Q: What surface of the target does the binder cover?

A: The target is ribonuclease P from Streptococcus, possibly just one domain. The site is mostly loops rich in polar and charged side chains, with some helix and a little strand. Every structure and binding effect here is computed; none of these binders has been made or assayed.

Q: The target sequence is: MKEIKDYLAYQGEQYRNPEKAGAEKDKMLDLRQKGQEARKTFTHLAECFQARHSDWNLHPTSQWMNQAQRLRPHFWGYLQREGHVTEPMMALRLYGNQNNWGISIEVSFVERKKDETTLSKQAKVLDVPVVEGIYYWVQKNDESYRV

The starting antibody Fv is: VH: EVQLQESGPSLVKPSQTLSLTCSVTGDVNDKDAWSWIRKFPGNKLEYMGYIDDSGYTYYHPSLKSRISITRDTSKNQYYLQLNSVTTEDTATYYCASESEGVWGAGTTVTVSS VL: DIVLTQSPATLSVTPGDSVSLSCRASQSVGTYLHWYQQKSHESPRLLIKYASELESGIPSRFSGSGSGTDFTLSINSVETEDFGMYFCQQVKTLPETFGGGTKLEIK

The predicted pose of the binder on its target:
């Protein structure tokens, strides 16, 4: 979990290929290592979660930066039920900042309507067991906090 | 080369929602991040936020409670919604490619009764 | 937020003069500073990226220098097409921020 916290201290910073960074080369190498370690840690957590749900397949986890080379403040991994390629997926997502981050479960974007029915289905994410290093993170309107 | 063009109403009444569209054409990098920037009277520029290829959005803290940036990747269109506008939101609104540094020509929006 | 302070606010020159425009950051942005030109009713045009890298298609009379907190855009022998607004942008950390601009105008 230290790797994720360390990486999130740099969220939103601009990365540049170290070979093009001139005097910033060493800093860019350090950012790359932090991003790679954070992704590796998140992937391990997603694999631990997937291992408790053997009929679900984990897709490759997200990269640590976007194509504009800005460090992402979030990671995700999609899980899809074996043999159910046309059904909604679960998205295991990490969001936050250095001091207030967490992991959430999201139902697939096919279920994106936010009405009483879909919110009730999404609330079932709270039945997922919490493993070491994982916390529930609640976002309400424009506020978020750790539970 | 990529081209960006903003469109939407030029006049919005206070308390209403400002809605703008950014249409991206040409050599489009669908993995880019797309930002909204506005220029106030007096030439002050404000970075409003961006949306990236994952759908992740960043919003300027001062706008966070009333801004929404969304997209339709099948149309290469990116949308700005700004709720509860006031006369202080009168500005020229631009969209831009984060990786290319290419901006649209801008669309001027006046917020007035 | 990182504040970028440009000076002078207005610069009046005769074509053929050489000029330097200043951008100062309230904290270090390394070399993560871009320079734009904007003429009336046009989109901003990227001139210099990463403090000193000339954008493709920009005339070689434009150059940029600096790192950390102090940056300079130089125009060697101003041409009539160069008159307009110039602004700097830091892209190191969010929110990205812009300078107040320097208006380059004919004397």
């Amino acid at each position: 979990m230290k790797e994720i916290k360390d990486y999130l201290a740099y969220q939103g910073e601009q990365y540049r290929n170290p070979e093009k960074a001139g005097a910033e080369k060493d800093k860019m190498l350090d950012l790359r290592q932090k991003g790679q370690e954070a992704r590796k840690t998140f992937t391990h957590l997603a694999e631990c979660f997937q291992a408790r749900h053997s009929d679900w397949n984990l897709h490759p986890t997200s990269q640590w930066m976007n194509q504009a080379q800005r460090l992402r403040p979030h990671f995700w991994g999609y899980l899809q039920r074996e043999g159910h390629v046309t059904e909604p997926m679960m998205a295991l997502r990490l969001y936050g900042n250095q001091n207030n981050w967490g992991i959430s479960i999201e139902v697939s974007f096919v279920e994106r309507k936010k009405d009483e029915t879909t919110l009730s289905k999404q609330a079932k994410v709270l039945d997922v067991p919490v493993v070491e290093g994982i916390y529930y993170w609640v976002q309400k309107n424009d506020e978020s906090y750790r539970v | 080369e990529v081209q960006l063009q903003e469109s939407g109403p030029s006049l919005v009444k206070p308390s209403q929602t400002l809605s703008l569209t950014c249409s991206v054409t040409g050599d489009v990098n669908d993995k880019d991040a797309w930002s909204w920037i506005r220029k106030f009277p007096g030439n002050k520029l404000e970075y409003m936020g961006y949306i990236d290829d994952s759908g992740y959005t960043y919003y300027h803290p001062s706008l966070k409670s009333r801004i929404s940036i969304t997209r339709d990747t099948s149309k290469n269109q990116y949308y700005l919604q700004l709720n509860s506008v006031t006369t202080e939101d009168t500005a020229t609104y631009y969209c831009a490619s984060e990786s290319e540094g290419v901006w649209g020509a801008g669309t001027t929006v006046t917020v007035s009764s | 937020d990182i504040v970028l302070t440009q000076s002078p606010a207005t610069l009046s020159v005769t074509p053929g003069d050489s000029v330097s425009l200043s951008c100062r950051a309230s904290q270090s942005v390394g070399t993560y500073l871009h320079w734009y030109q904007q003429k009336s009713h046009e989109s901003p045009r990227l001139l210099i990226k990463y403090a000193s890298e000339l954008e493709s298609g920009i005339p070689s009379r434009f150059s940029g220098s600096g790192s950390g907190t102090d940056f300079t855009l130089s125009i060697n022998s101003v041409e009539t097409e160069d008159f307009g607004m110039y602004f700097c942008q830091q892209v190191k950390t969010l929110p990205e921020t812009f300078g107040g601009g320097t208006k380059l105008e004919i004397k």

With the heavy chain (HC) and light chain (LC) each numbered sequentially, what does HC K31D in CDR-H1 do?

A: Predicted affinity is lower. Neither the start nor this mutant settles into a reliable pose, so contacts cannot explain it. The start remains the baseline.

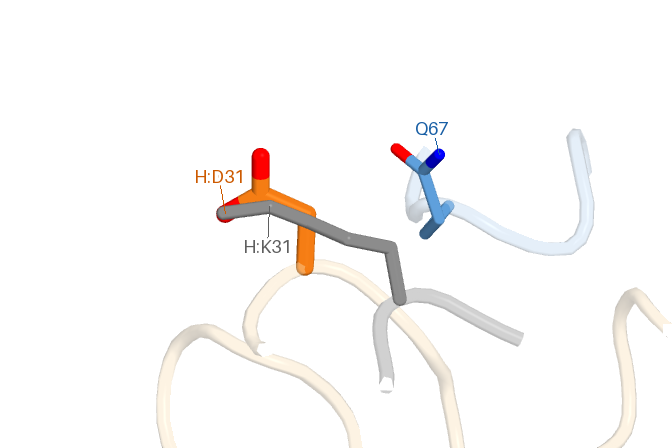
HC K31D near target Q67, with the old side chain gray, the new one orange and target residues blue. Dashes in these pictures mark polar contacts in a single prediction; a bond that most other predictions lack is treated as absent in the text.

Q: What about HC Y59R in CDR-H2?

A: It outperforms the start in silico and becomes the baseline. The arginine has no consistent contact with the target, so the reason is unclear.

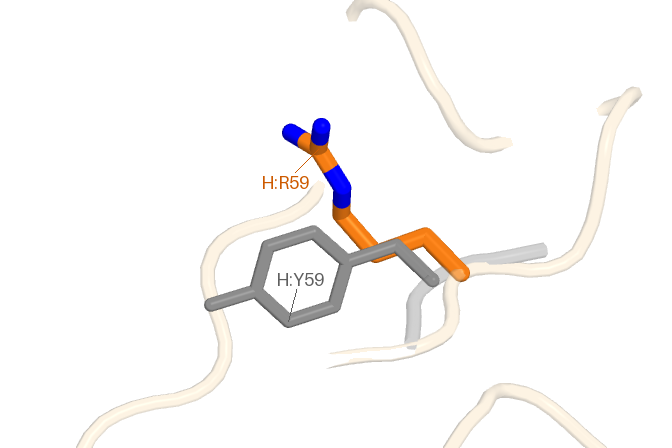
HC Y59R, with no target residue close enough to draw.

Q: And HC Y56T + LC E96P?

A: This mutant underperforms in silico and is dropped. In the baseline, HC Y56 in CDR-H2 rests against target P73 and H74, while LC E96 in CDR-L3 forms a salt bridge with target R70. With the ring and the charge gone, the pose becomes uncertain. Either loss could be responsible.

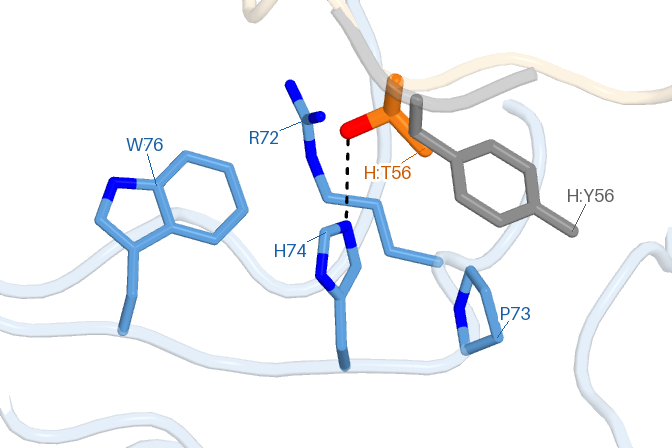
HC Y56T with target R72, P73, H74 and W76.

Q: How does HC A33V in CDR-H1 fare?

A: Predicted affinity is higher, so it is kept. Alanine only grazes target A68, whereas valine sits against both N66 and A68, probably filling spare room. Nearby, HC N29, D30 and S54 gain hydrogen bonds to target Q67, R112 and H74 respectively, although HC K31 and LC K92 lose contacts.

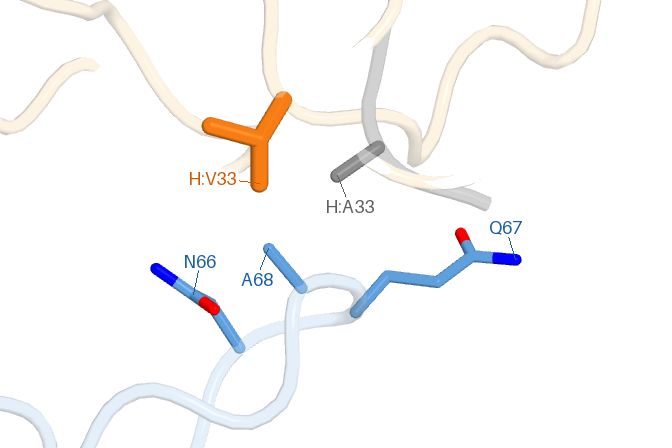
HC A33V with target N66, Q67 and A68.

Q: What happens with LC Y32I in CDR-L1?

A: It outperforms the baseline in silico and replaces it. Tyrosine touches target Q14, R16 and M28, and isoleucine keeps only Q14. However, LC K92 gains a salt bridge with target E13 and a backbone hydrogen bond with Q14, so the smaller residue may let the light chain seat better. The new HC N29 and D30 bonds disappear, as does a salt bridge that HC R59 makes with target D142 in the previous baseline.

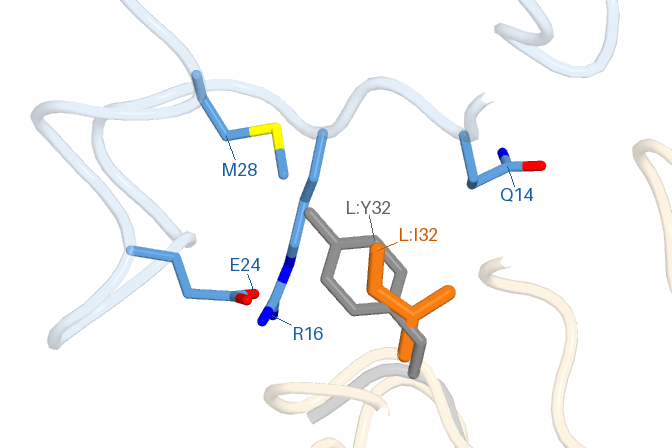
LC Y32I with target Q14, R16, E24 and M28.

Q: What does HC K31D do on this baseline?

A: Predicted affinity is far lower, and lysine stays. Both residues lie against target Q67, and aspartate even adds a backbone hydrogen bond. But the pose shifts, breaking the salt bridges from HC D52 to target R72 and from LC K92 to target E13. Another acid in an already acidic loop may disturb the fit.

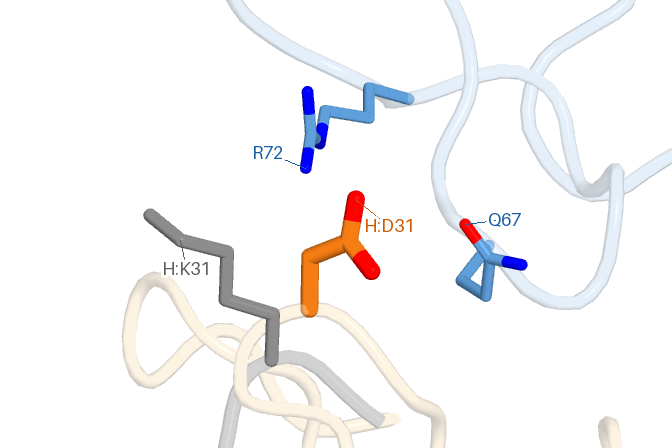
HC K31D with target Q67 and R72, the old binder laid onto the new pose.

Q: And LC K92Y in CDR-L3?

A: The mutant underperforms in silico and is set aside. Tyrosine replaces an awkward like-charge approach to target K27 with a hydrogen bond, but gives up the E13 salt bridge and the Q14 backbone bond, and the pose moves. Those links seem worth more than relieving the repulsion.

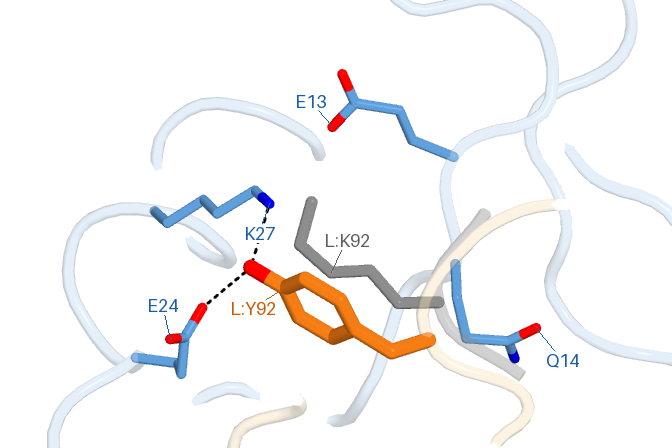
LC K92Y with target E13, Q14, E24 and K27.

Q: What about HC D53Y in CDR-H2?

A: Predicted affinity is much lower, so the baseline stands. Aspartate forms a salt bridge with target R72, which the uncharged tyrosine merely brushes. That suggests this position needs a negative charge.

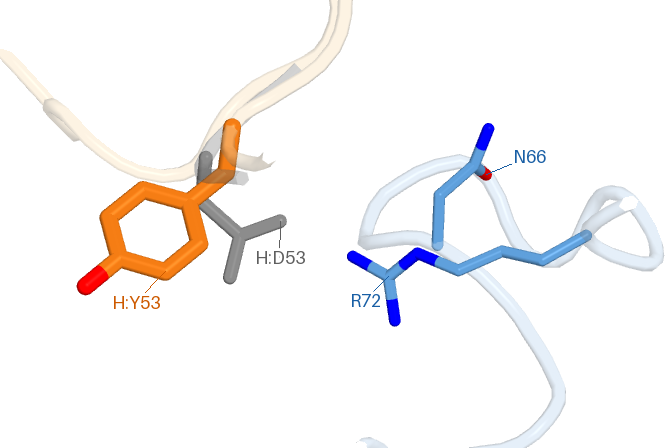
HC D53Y with target N66 and R72.

Q: How does LC I32N compare?

A: It underperforms in silico, and isoleucine is retained. Asparagine trades packing against target Q14 for a hydrogen bond to E24. LC K92 also turns to target E24, abandoning E13 and Q14. Taken with the tyrosine result, a moderately sized nonpolar side chain appears to support K92's contacts best.

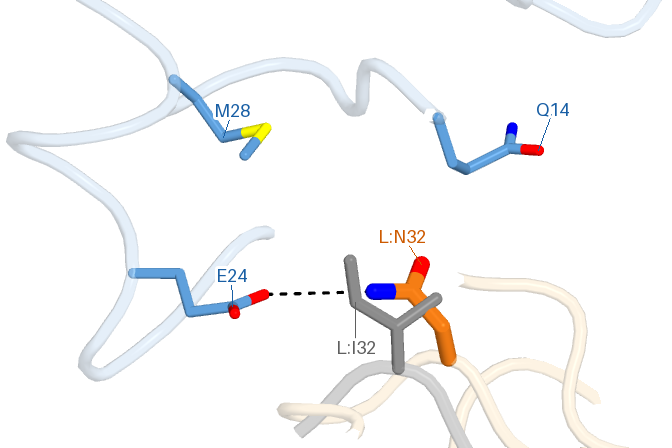
LC I32N with target Q14, E24 and M28.

Q: What comes of HC T57I + LC Y50S?

A: Predicted affinity is lower, and neither is kept. In CDR-H2, threonine has no lasting contact and isoleucine only skims target D142. In CDR-L2, serine still meets target R16, but lacks the ring that can lie along an arginine. HC Y56 also leaves target H74. The effects of the two mutations cannot be separated.

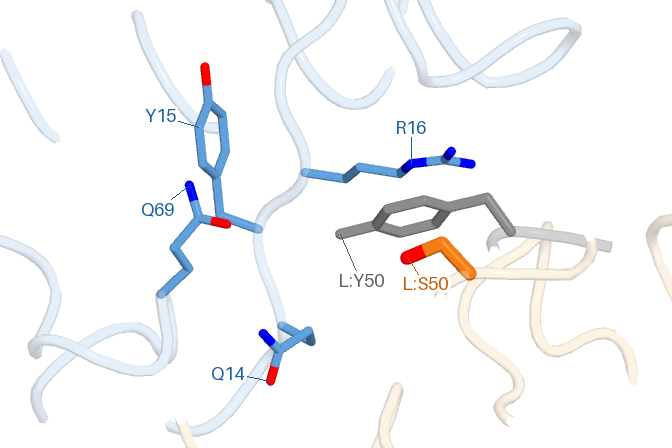
LC Y50S with target Q14, Y15, R16 and Q69.

Q: And HC D32G + HC D53E?

A: This pair outperforms the baseline in silico, and both carry forward. HC D32 in CDR-H1 hardly reaches target Q67, while glycine hydrogen-bonds to it through the backbone. The longer glutamate keeps the salt bridge with target R72, lies against N66 and Q67, and bonds to the Q67 backbone. HC K31 and V33 also gain contacts with target Q67, and HC S54 with R72. Extra reach and a more flexible loop may both help, but neither mutation is isolated.

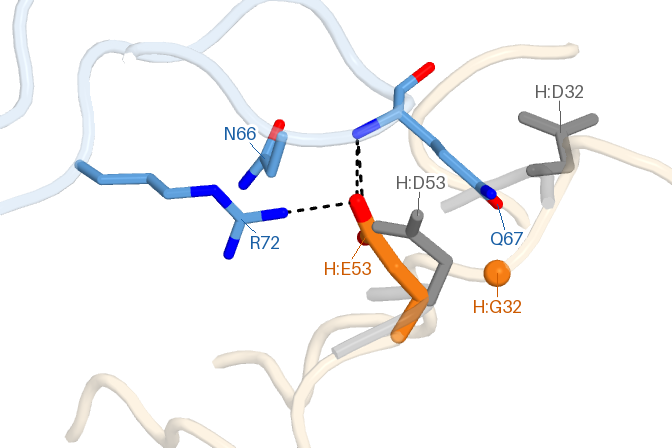
HC D53E and HC D32G with target N66, Q67 and R72.

Q: What does HC Y50G + HC R59G do?

A: It underperforms badly in silico and is discarded. HC Y50 in CDR-H2 lies against target R70, a contact glycine cannot keep, although HC Y58 picks up packing there. Position 59 has no stable contact in either design. The missing ring may matter, but so may the arginine that helped earlier, and two glycines could loosen the loop.

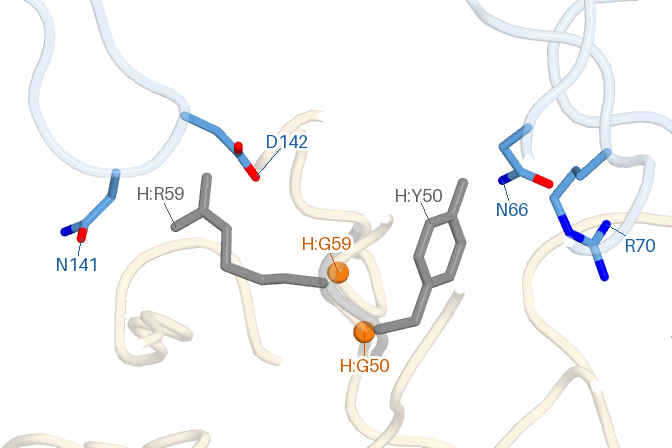
HC Y50G and HC R59G with target N66, R70, N141 and D142.

Q: How about HC D30S + HC Y56I?

A: Predicted affinity is far lower, leaving the baseline unchanged. HC D30 in CDR-H1 only brushes target Q67, while HC Y56 covers P73 and H74. The mutant has no dependable pose. Both mutants lacking this tyrosine lose their pose, which points to its ring, though each carries a second mutation.

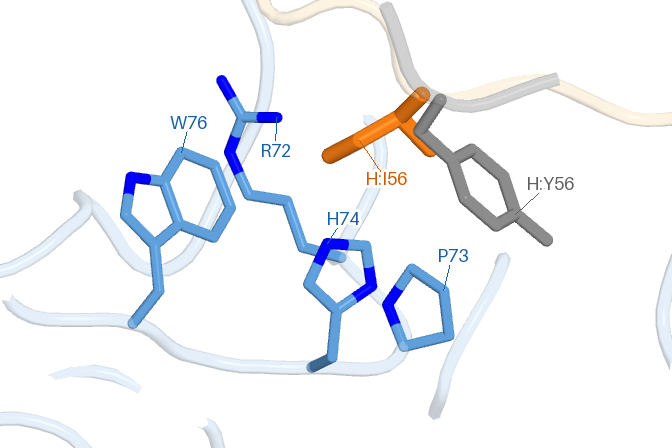
HC Y56I with target R72, P73, H74 and W76, the mutant laid onto the earlier design's pose.

Q: What happens with LC T93E in CDR-L3?

A: Predicted affinity is about the same, and threonine stays. Its hydrogen bond to target E13 gives way to glancing contacts with G12 and R70, so that bond seems dispensable.

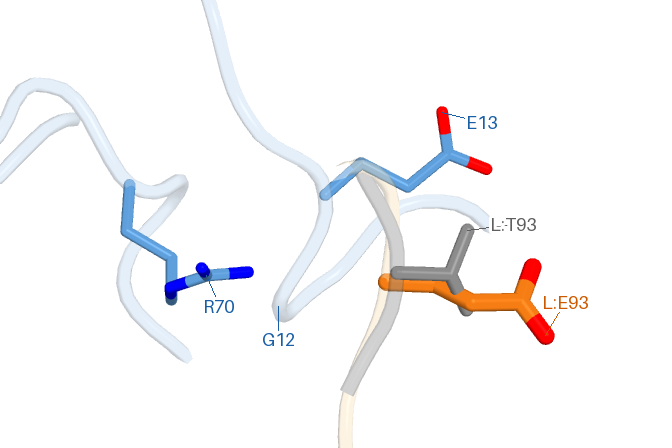
LC T93E with target G12, E13 and R70.

Q: And HC K31L?

A: It underperforms in silico and is not adopted. Lysine's backbone hydrogen-bonds to target Q67, whereas leucine scarcely touches it. HC G32 loses its bond to Q67 too, and HC V33 and S99 lose packing against target N66 and A68 respectively. Since aspartate also does worse, lysine may help position the loop, though the contacts do not show how.

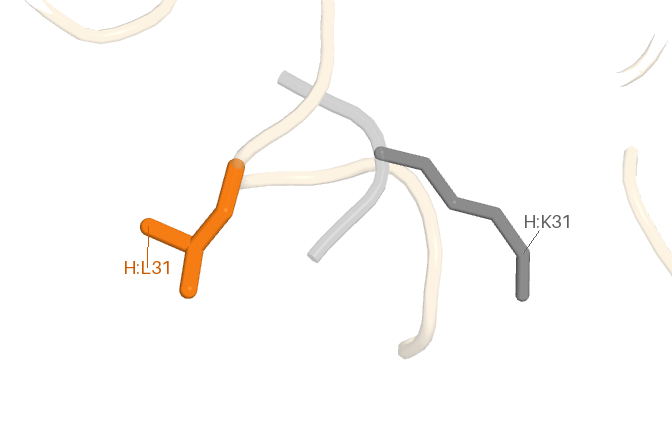
HC K31L, the old binder laid onto the new pose, with no target residue close enough to draw.

Q: Which design is best overall?

A: The one carrying HC D32G + HC A33V + HC D53E + HC Y59R + LC Y32I. Its predicted affinity is far higher than the start's, and its modelled interface is well defined.

Its sequence is: VH: EVQLQESGPSLVKPSQTLSLTCSVTGDVNDKGVWSWIRKFPGNKLEYMGYIDESGYTYRHPSLKSRISITRDTSKNQYYLQLNSVTTEDTATYYCASESEGVWGAGTTVTVSS VL: DIVLTQSPATLSVTPGDSVSLSCRASQSVGTILHWYQQKSHESPRLLIKYASELESGIPSRFSGSGSGTDFTLSINSVETEDFGMYFCQQVKTLPETFGGGTKLEIK

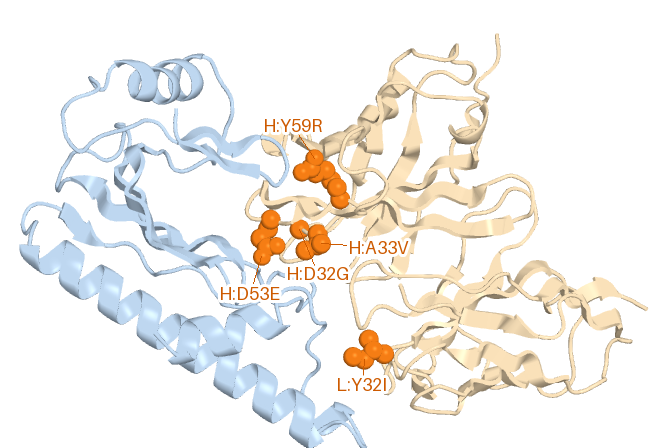
The final complex, target pale blue and binder pale orange, with side chains that differ from the start as orange spheres.

Q: What does this target want from a binder?

A: The predictions favor acids facing its arginines: HC D52 and E53 at target R72, LC E96 at R70, and LC E53 at R16. Among these, only HC 53 is probed alone. They also favor a close fit along target N66, Q67 and A68, using valine at HC 33 and backbone bonds from HC K31 and G32.

Tyrosines at HC 50, HC 56 and LC 50 cover target R70, the P73 and H74 patch, and R16 respectively. They look worth keeping, although the evidence comes from paired mutations. On the light chain, the predictions favor isoleucine at 32 against target Q14 and lysine at 92 opposite E13, while 93 tolerates glutamate. Arginine at HC 59 helps for no clear reason.

The predictions disfavor removing the charge at HC 53 or LC 92, putting aspartate or leucine at HC 31, and using tyrosine or asparagine at LC 32. A new hydrogen bond is a poor trade when it comes with the loss of neighboring contacts.